A site made of an acid-rich helix and a neighbouring strand asks a binder for several kinds of chemistry at once. Charged side chains need partners to make up for the water they lose, backbone groups need hydrogen bonds, and the nonpolar residues among them need a close-fitting cover. Such a site lies on this target, a phosphodiesterase from a mollusc (possibly a single domain of it), and the binder is an antibody Fv.

Target: MGNGSSFEQAKTVFLEINGKEEKIIFSRHTSSRDIHELIAQAANVNKHAIITLRDRNGAHVSVSPTMPQNTSANPYKVHAKDPPAPTGKI

Starting design: VH: EVQLVESGGGLVQPGGSLRLSCAASGFNFRFYAIHWVRQAPGKGLEWVASISGGDGSTSYADSVKGRFTISADTSKNTAYLQMNSLRAEDTAVYYCARGPSLGGFLVLLYNRRIYWGQGTLVTVSS VL: DIQMTQSPSSLSASVGDRVTITCRASQSIDDDLAWYQQKPGKAPKLLIYSASRLESGVPSRFSGSRSGTDFTLTISSLQPEDFATYYCQQSKSPWTFGQGTKVEIK

Structure prediction before any mutation:
Amino acid sequence: MGNGSSFEQAKTVFLEINGKEEKIIFSRHTSSRDIHELIAQAANVNKHAIITLRDRNGAHVSVSPTMPQNTSANPYKVHAKDPPAPTGKI
Amino acid sequence: EVQLVESGGGLVQPGGSLRLSCAASGFNFRFYAIHWVRQAPGKGLEWVASISGGDGSTSYADSVKGRFTISADTSKNTAYLQMNSLRAEDTAVYYCARGPSLGGFLVLLYNRRIYWGQGTLVTVSS
Amino acid sequence: DIQMTQSPSSLSASVGDRVTITCRASQSIDDDLAWYQQKPGKAPKLLIYSASRLESGVPSRFSGSRSGTDFTLTISSLQPEDFATYYCQQSKSPWTFGQGTKVEIK
């Protein structure tokens, strides 16, 4: 199955977004920007939103492909807020 | 909110061609895949084709290989299904659906929710 | 291809009944299984994703479970609006659907 092996380095991370459990899967090749944008989309906020992840103990977890795996019992809590809106938007 | 709107269905003669569109909004297509699924009258659901937004990879059901081509215009957030050499058995309601991206290095799944359009009817009849 | 064997193909039930529908995958699909409800003339409606996760807005009488490659949709107390056709669908590979289960009034 040579060419079908892209999943071998996938990482699963469990999140709590707006009180709901979510699961995301990405690889070491996934950029922090892409993970950030996905979380923003799931939280229904601007893709430039400020996103903070915290583990069960309240410790900060960086949004990056190297973030630790966790379990569905201990999802990272997502806090997201829109940045201030730019002036001049129609 | 995620929306998918199919268009382009209609009546066509056997051997003819038709192009379906799936206009998508409320999500960044590059993180997902678009699927076409059809349902013949009185029958179950049959997957037809998929395109991954991440790397543009495509796949097709055996029943449509060589006749149908799926494509996407990411600037318009729209997927297309070009159907050539149509047959009576292609008569169905065609749905587009958004699912998680499959394959490639960029596998971004924040949930496994699948969103469906309303469907567009294709009738292949003399 | 991964085949989804859904059973039963139809069933008759009364309002208030507990209804169980099963799907078996021909090989491992992890928890990449969805359950849909479809009424005539309508698009399929997602009920359960990731084998056991209830979709937003879906009543809690619906539940899903997994044991290996065996998946179950349960309706704990059937309501009049639940008479419909139900499909399972795997999403680990090119999508395949169960053949459907029509739930009819007894």

Heavy-chain residues carry the prefix H:, light-chain residues L:, and target residues none. Numbering runs sequentially along each chain and follows no antibody scheme. All structures and outcomes come from comparing predicted interfaces, with nothing measured. Each candidate is built on the incumbent, the best design so far, and is compared with it. At the outset this is the starting design, which has no reliably predicted placement on the target.

The first candidate combines H:G103S and H:Y110R in CDR-H3, and predicted binding is essentially unchanged. Serine adds a small hydroxyl-bearing side chain and arginine puts a positive charge in place of a ring, but neither holds a consistent contact with the target. The starting design remains the incumbent.

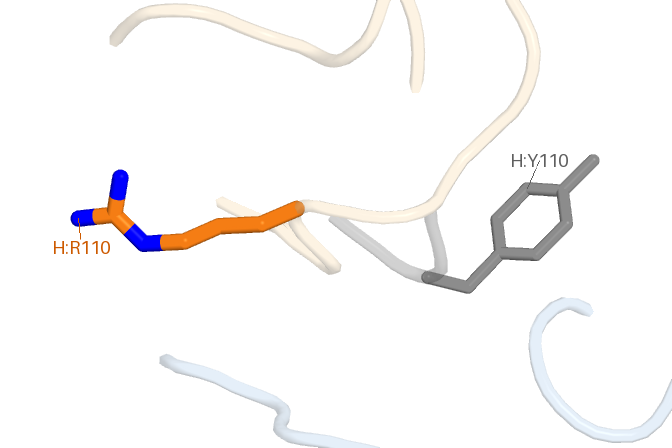
H:Y110R, with the old binder laid onto the new pose and no target residue near enough to draw; in close-ups, old side chains are gray, new ones orange and target residues blue. In every panel, a dashed line is a polar contact in that particular model; some don't hold up in repeat predictions, and the text doesn't count them.

With H:F31R in CDR-H1 and H:L106T in CDR-H3, the next candidate ranks lower. Both mutations exchange a hydrophobic side chain for a more polar one. An arginine might be expected to suit an acidic surface, but the placement stays uncertain, and there are no dependable contacts to explain the decline.

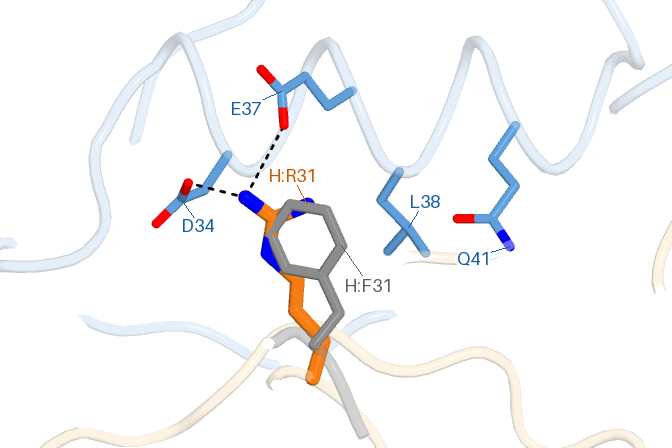
H:F31R with target residues D34, E37, L38 and Q41.

H:R30Y and H:F31H in CDR-H1, together with H:G103Y in CDR-H3, give weaker predicted binding. The set removes a positive charge, makes one ring more polar and puts a bulky residue at a flexible glycine. The Fv still finds no settled position, so the cost cannot be traced to any one change.

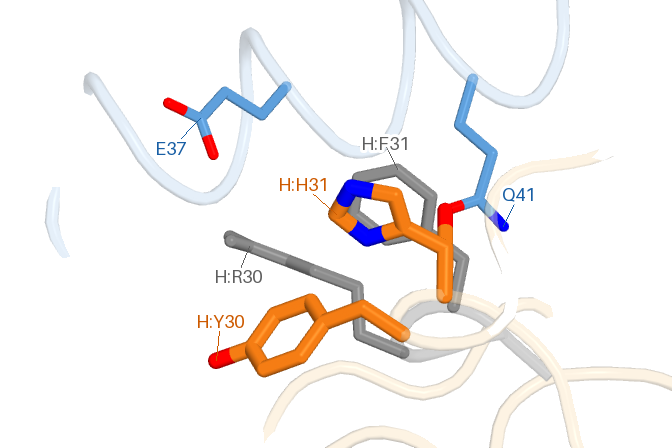
H:F31H and H:R30Y with target E37 and Q41, the old binder laid onto the new pose.

A candidate carrying H:N28K and H:Y32I in CDR-H1 and the framework mutation L:Y49Q underperforms in silico. Two tyrosines give way to side chains without a ring, and a short amide becomes a long amine. The docking is uncertain before and after, leaving the reason unknown.

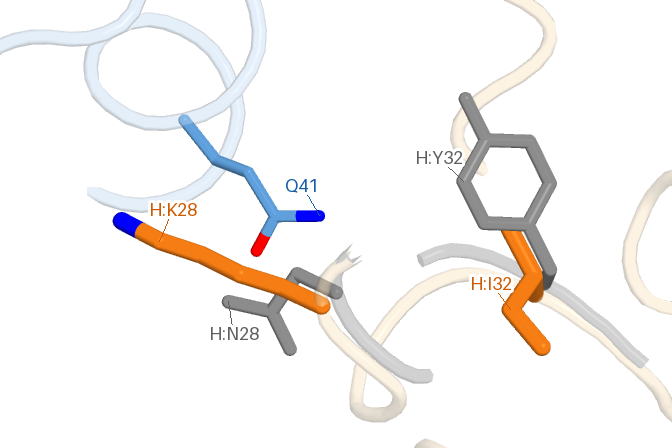
H:N28K and H:Y32I with target Q41, the old binder laid onto the new pose.

Pairing H:F105I with H:Y110R reduces predicted binding. CDR-H3 loses two aromatic side chains and the complex remains ill defined. H:Y110R made no evident difference alongside H:G103S, which casts some suspicion on the isoleucine, although neither mutation is tested alone.

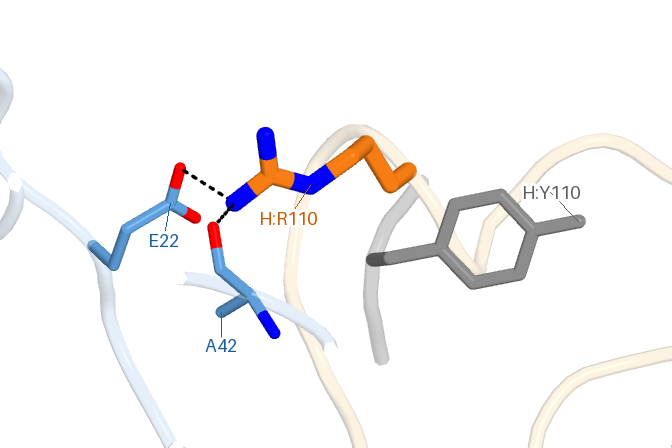
H:Y110R with target E22 and A42, the old binder laid onto the new pose.

The CDR-H3 triple H:L106R, H:L108P and H:R113W ranks below the incumbent. It moves a positive charge along the loop and introduces proline, which restricts the backbone and has no amide hydrogen to donate. That could hinder pairing with a target strand, but no trustworthy pose is available to confirm it.

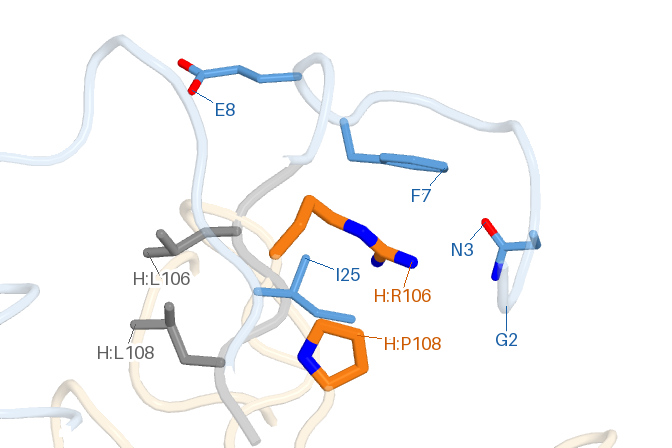
H:L106R and H:L108P with target G2, N3, F7, E8 and I25, the old binder laid onto the new pose.

H:L102R and H:L106A, also in CDR-H3, improve predicted binding, and this candidate becomes the incumbent. The Fv now has a defined position, though the new residues do little there directly. H:R102 grazes N3, G4 and F7 near the target's N terminus, and H:A106 lies lightly against I25, F26, T30 and L38.

Their neighbours supply the firmer contacts. The backbones of H:V107 and H:L109 hydrogen-bond to those of I25 and K23, while H:L108 rests against E22, I24, L38 and A42. On the helix, H:R30 forms a salt bridge with D34. A small residue at H:106 may let the loop come close enough to pair with the strand, but the arginine could share the credit.

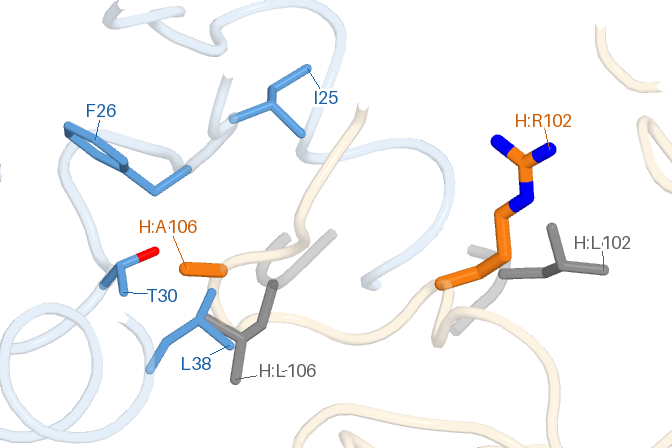
H:L106A and H:L102R with target I25, F26, T30 and L38, the old binder laid onto the new pose.

Adding H:A106E and H:L109R to this incumbent makes predicted binding much weaker, and the defined pose disappears. Glutamate brings a charge to the mostly nonpolar spot that alanine borders. H:L109, besides making backbone hydrogen bonds to E22 and K23, packs against K23 and I25, so an arginine there could be repelled by the lysine. Either mismatch might unseat the loop.

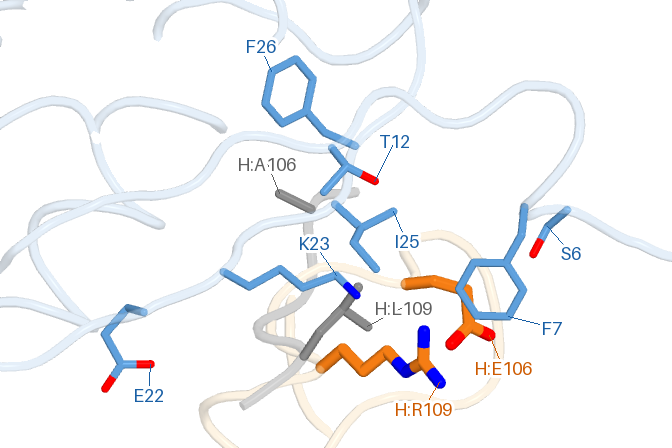
H:L109R and H:A106E with target S6, F7, T12, E22, K23, I25 and F26.

The combination of H:R30V and H:R102F ranks far lower. Valine cannot replace the salt bridge from H:R30 to D34, and phenylalanine returns a hydrophobic group to a position that only brushes the target. The pose is again lost. The missing salt bridge is the more visible explanation, but an effect of H:102 on the loop cannot be excluded.

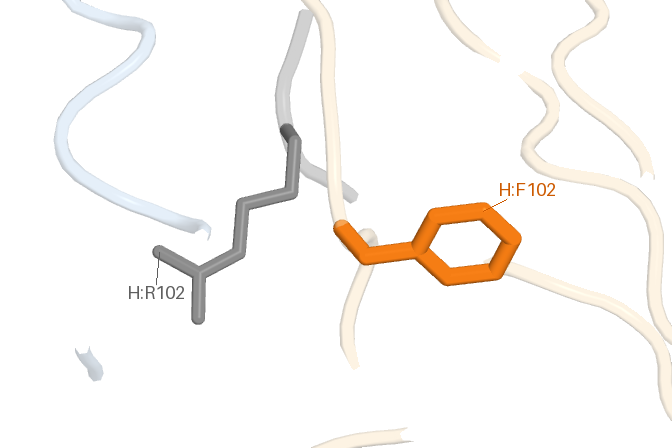
H:R102F, with no target residue near enough to draw.

With H:N28H, H:G104H and H:Y110W, the candidate underperforms by a wide margin in silico. In the incumbent, H:N28 hydrogen-bonds to E37, H:G104 just reaches S6, and H:Y110 lies along E21, E22 and K23 with a backbone hydrogen bond to E22. All three replacements are larger, and no reliable placement survives. Crowding is a plausible cause, as is the loss of glycine's flexibility.

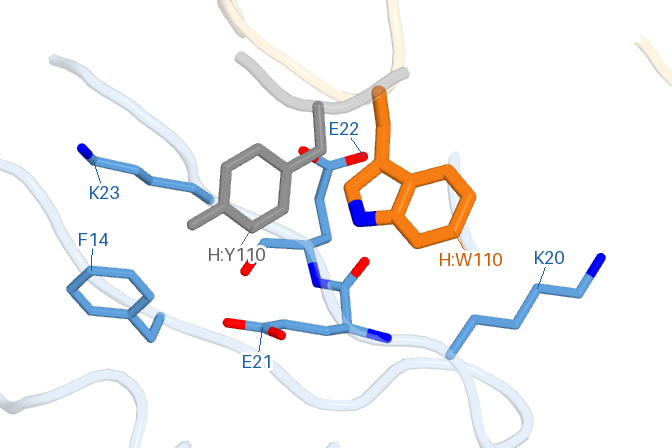
H:Y110W with target F14, K20, E21, E22 and K23, the variant laid onto the earlier design's pose.

H:R30N with H:G104Q sharply reduces predicted binding and leaves the docking uncertain. Asparagine is polar, but it is shorter than arginine and has no charge to offer D34. Glutamine adds bulk where glycine skims S6. Each position has now been changed in two candidates that lose the pose, which suggests keeping both residues without showing which matters more.

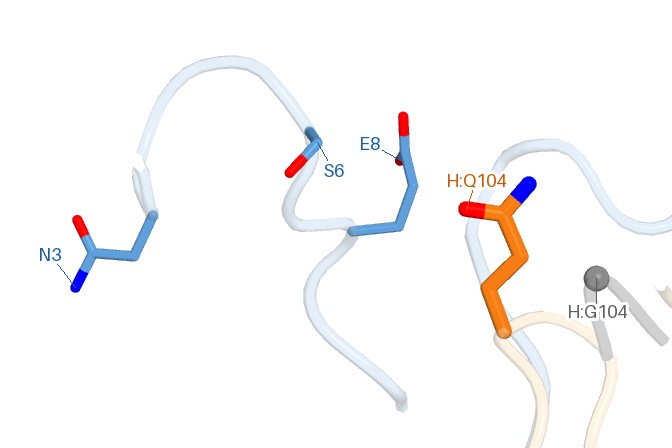
H:G104Q with target N3, S6 and E8.

The next candidate carries H:Y32W, H:L108Y and H:N111Y, and it outperforms the incumbent in silico, taking its place. H:Y32 only packed against Q41, whereas tryptophan hydrogen-bonds to it. H:Y108 leaves the leucine's seat among E22, I24, L38 and A42 to lie on I25 and pair with its backbone, a bond that H:V107 gives up. At H:111, a backbone hydrogen bond to E22 is replaced by a hydrogen bond to E21 and packing along E21, E22 and K23, whose long side chains offer a ring plenty of surface.

The pose shifts, with CDR-H3 in effect sliding one residue along the strand: H:Y110 now pairs with K23, as H:L109 did before. H:A106 gains packing and a backbone hydrogen bond at T30. H:F31 moves off D34 and onto Q41, and H:N28 trades its hydrogen bond to E37 for one to Q41. The gain may come from this whole rearrangement, and no single mutation can claim it.

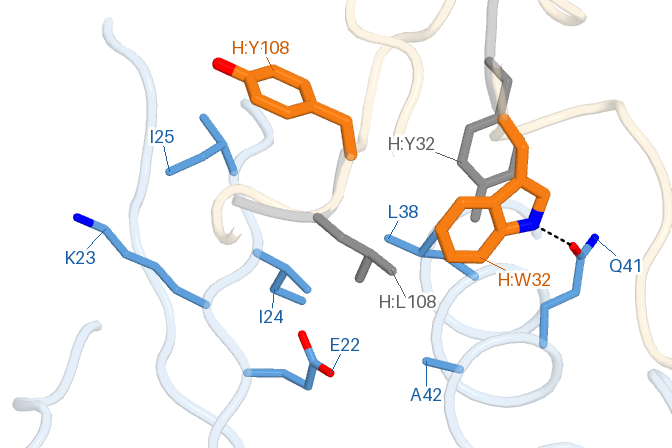
H:L108Y and H:Y32W with target E22, K23, I24, I25, L38, Q41 and A42.

Predicted binding is stronger with H:F105Y in CDR-H3 and L:R53K in CDR-L2, and both are carried forward. H:105 has no lasting target contact with either ring, and lysine keeps the salt bridge that arginine made with E21. The contacts therefore do not explain the improvement, though they show that either positive residue can partner this glutamate.

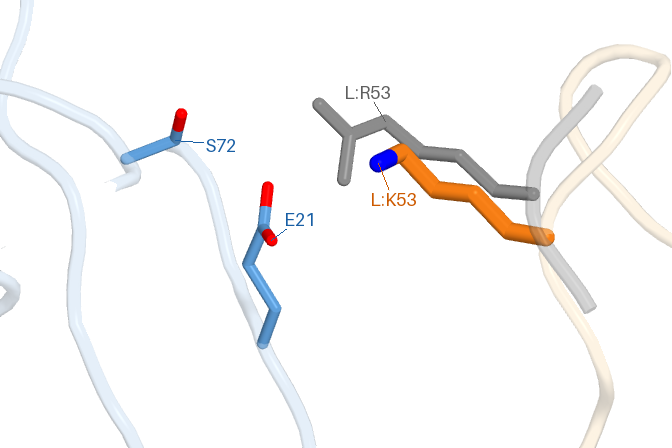
L:R53K with target E21 and S72.

H:G103Y together with H:Y110L ranks far below the new incumbent. H:103 stays clear of the target, and leucine preserves the tyrosine's backbone pairing with K23 and its packing on K23 and I25. Elsewhere H:L109 gains contact with I24, but the hydrogen bonds from H:N28 to Q41 and from H:R113 to the E21 backbone are lost. Those losses may contribute to the drop.

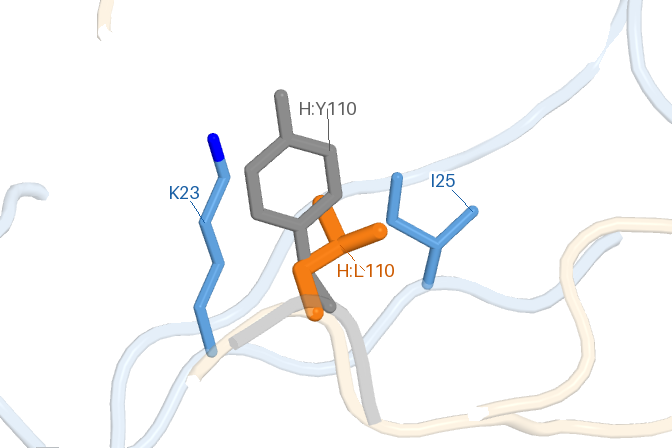
H:Y110L with target K23 and I25.

A candidate with H:N28G, H:G103Y and H:Y110L also has much weaker predicted binding. Glycine has no side chain to hydrogen-bond with Q41 and only skims it. H:Y103 again makes no stable contact, H:L110 keeps the same partners as tyrosine, and H:L109 loses its packing on A42. The grip on the helix appears to loosen in both loops.

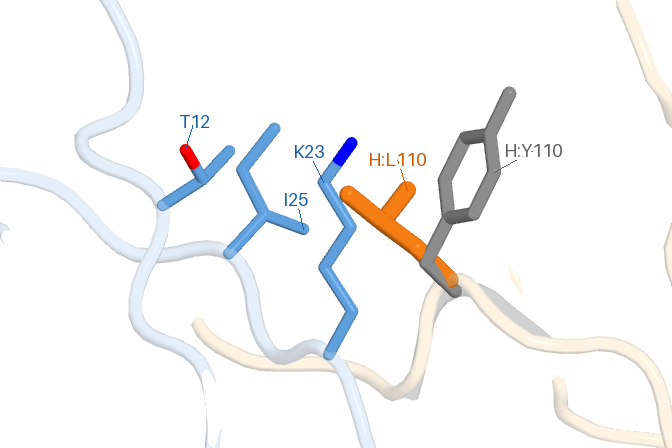
H:Y110L with target T12, K23 and I25.

For H:N28G and H:Y110L as a pair, predicted binding is greatly reduced, so a drop of this kind does not require H:G103Y. The bond from H:28 to Q41 is again missing, and H:V107 loses I35 while H:Y108 picks up F7. H:Y110L is common to these three candidates and is the leading suspect, although it never appears alone. Leucine reaches the same residues, but may cover them less well than a flat ring.

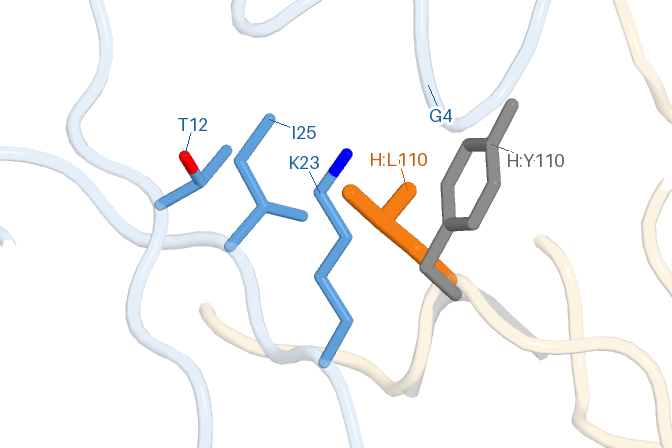
H:Y110L with target G4, T12, K23 and I25.

H:F27L in CDR-H1 with H:Y111I in CDR-H3 ranks far lower. H:F27 makes only glancing contact with Q41, while H:Y111 hydrogen-bonds to E21 and spreads over E21, E22 and K23. Isoleucine has neither hydroxyl nor ring, and the candidate has no dependable pose. Losing the tyrosine is the more direct explanation, though the phenylalanine may help to shape CDR-H1.

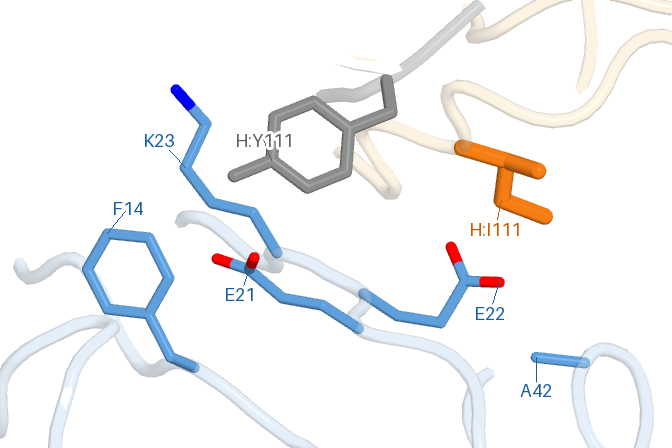
H:Y111I with target F14, E21, E22, K23 and A42.

The best design overall is the incumbent that carries H:Y32W, H:L102R, H:F105Y, H:L106A, H:L108Y, H:N111Y and L:R53K. It ranks far higher than the starting design, and its interface is predicted with confidence.

Final design: VH: EVQLVESGGGLVQPGGSLRLSCAASGFNFRFWAIHWVRQAPGKGLEWVASISGGDGSTSYADSVKGRFTISADTSKNTAYLQMNSLRAEDTAVYYCARGPSRGGYAVYLYYRRIYWGQGTLVTVSS VL: DIQMTQSPSSLSASVGDRVTITCRASQSIDDDLAWYQQKPGKAPKLLIYSASKLESGVPSRFSGSRSGTDFTLTISSLQPEDFATYYCQQSKSPWTFGQGTKVEIK

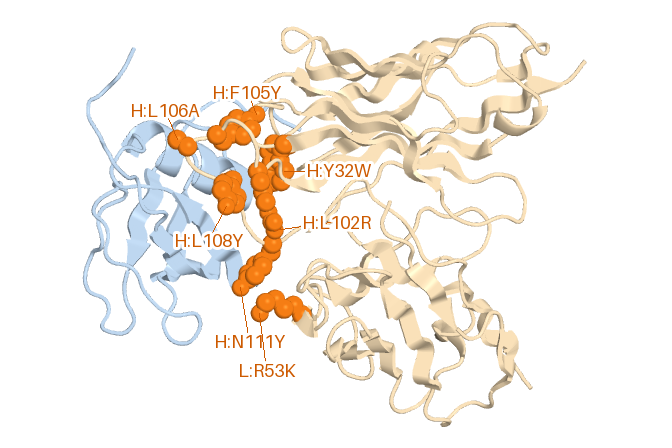
The whole final complex, with the target in pale blue, the binder in pale orange and side chains that differ from the start as orange spheres.

The predictions favor a CDR-H3 that runs along the target strand, with the backbones of H:Y108 and H:Y110 paired to I25 and K23. Tyrosines at H:108, H:110 and H:111 cover the strand's side chains, and H:Y111 also hydrogen-bonds to E21. The aliphatic residues between them reach the helix: H:V107 packs on F26, T30, D34, I35 and L38, and H:L109 on E22, L38 and A42. A small alanine at H:106 sits against T30.

Around this core, the favored design meets the acids with positive charges: H:R30 for D34 and E37, L:K53 for E21, and H:R113 for E22, despite the like charge of K20 nearby. On the helix, H:F31 covers E37, L38 and Q41, while H:N28 and H:W32 provide hydrogen bonds to Q41.

Since mutations were always made in groups, the warnings are inferences. The predictions argue against removing the charge at H:30, enlarging H:G104, placing charges at H:106 or H:109, deleting the amide at H:28, and exchanging the tyrosines at H:110 or H:111 for aliphatic residues.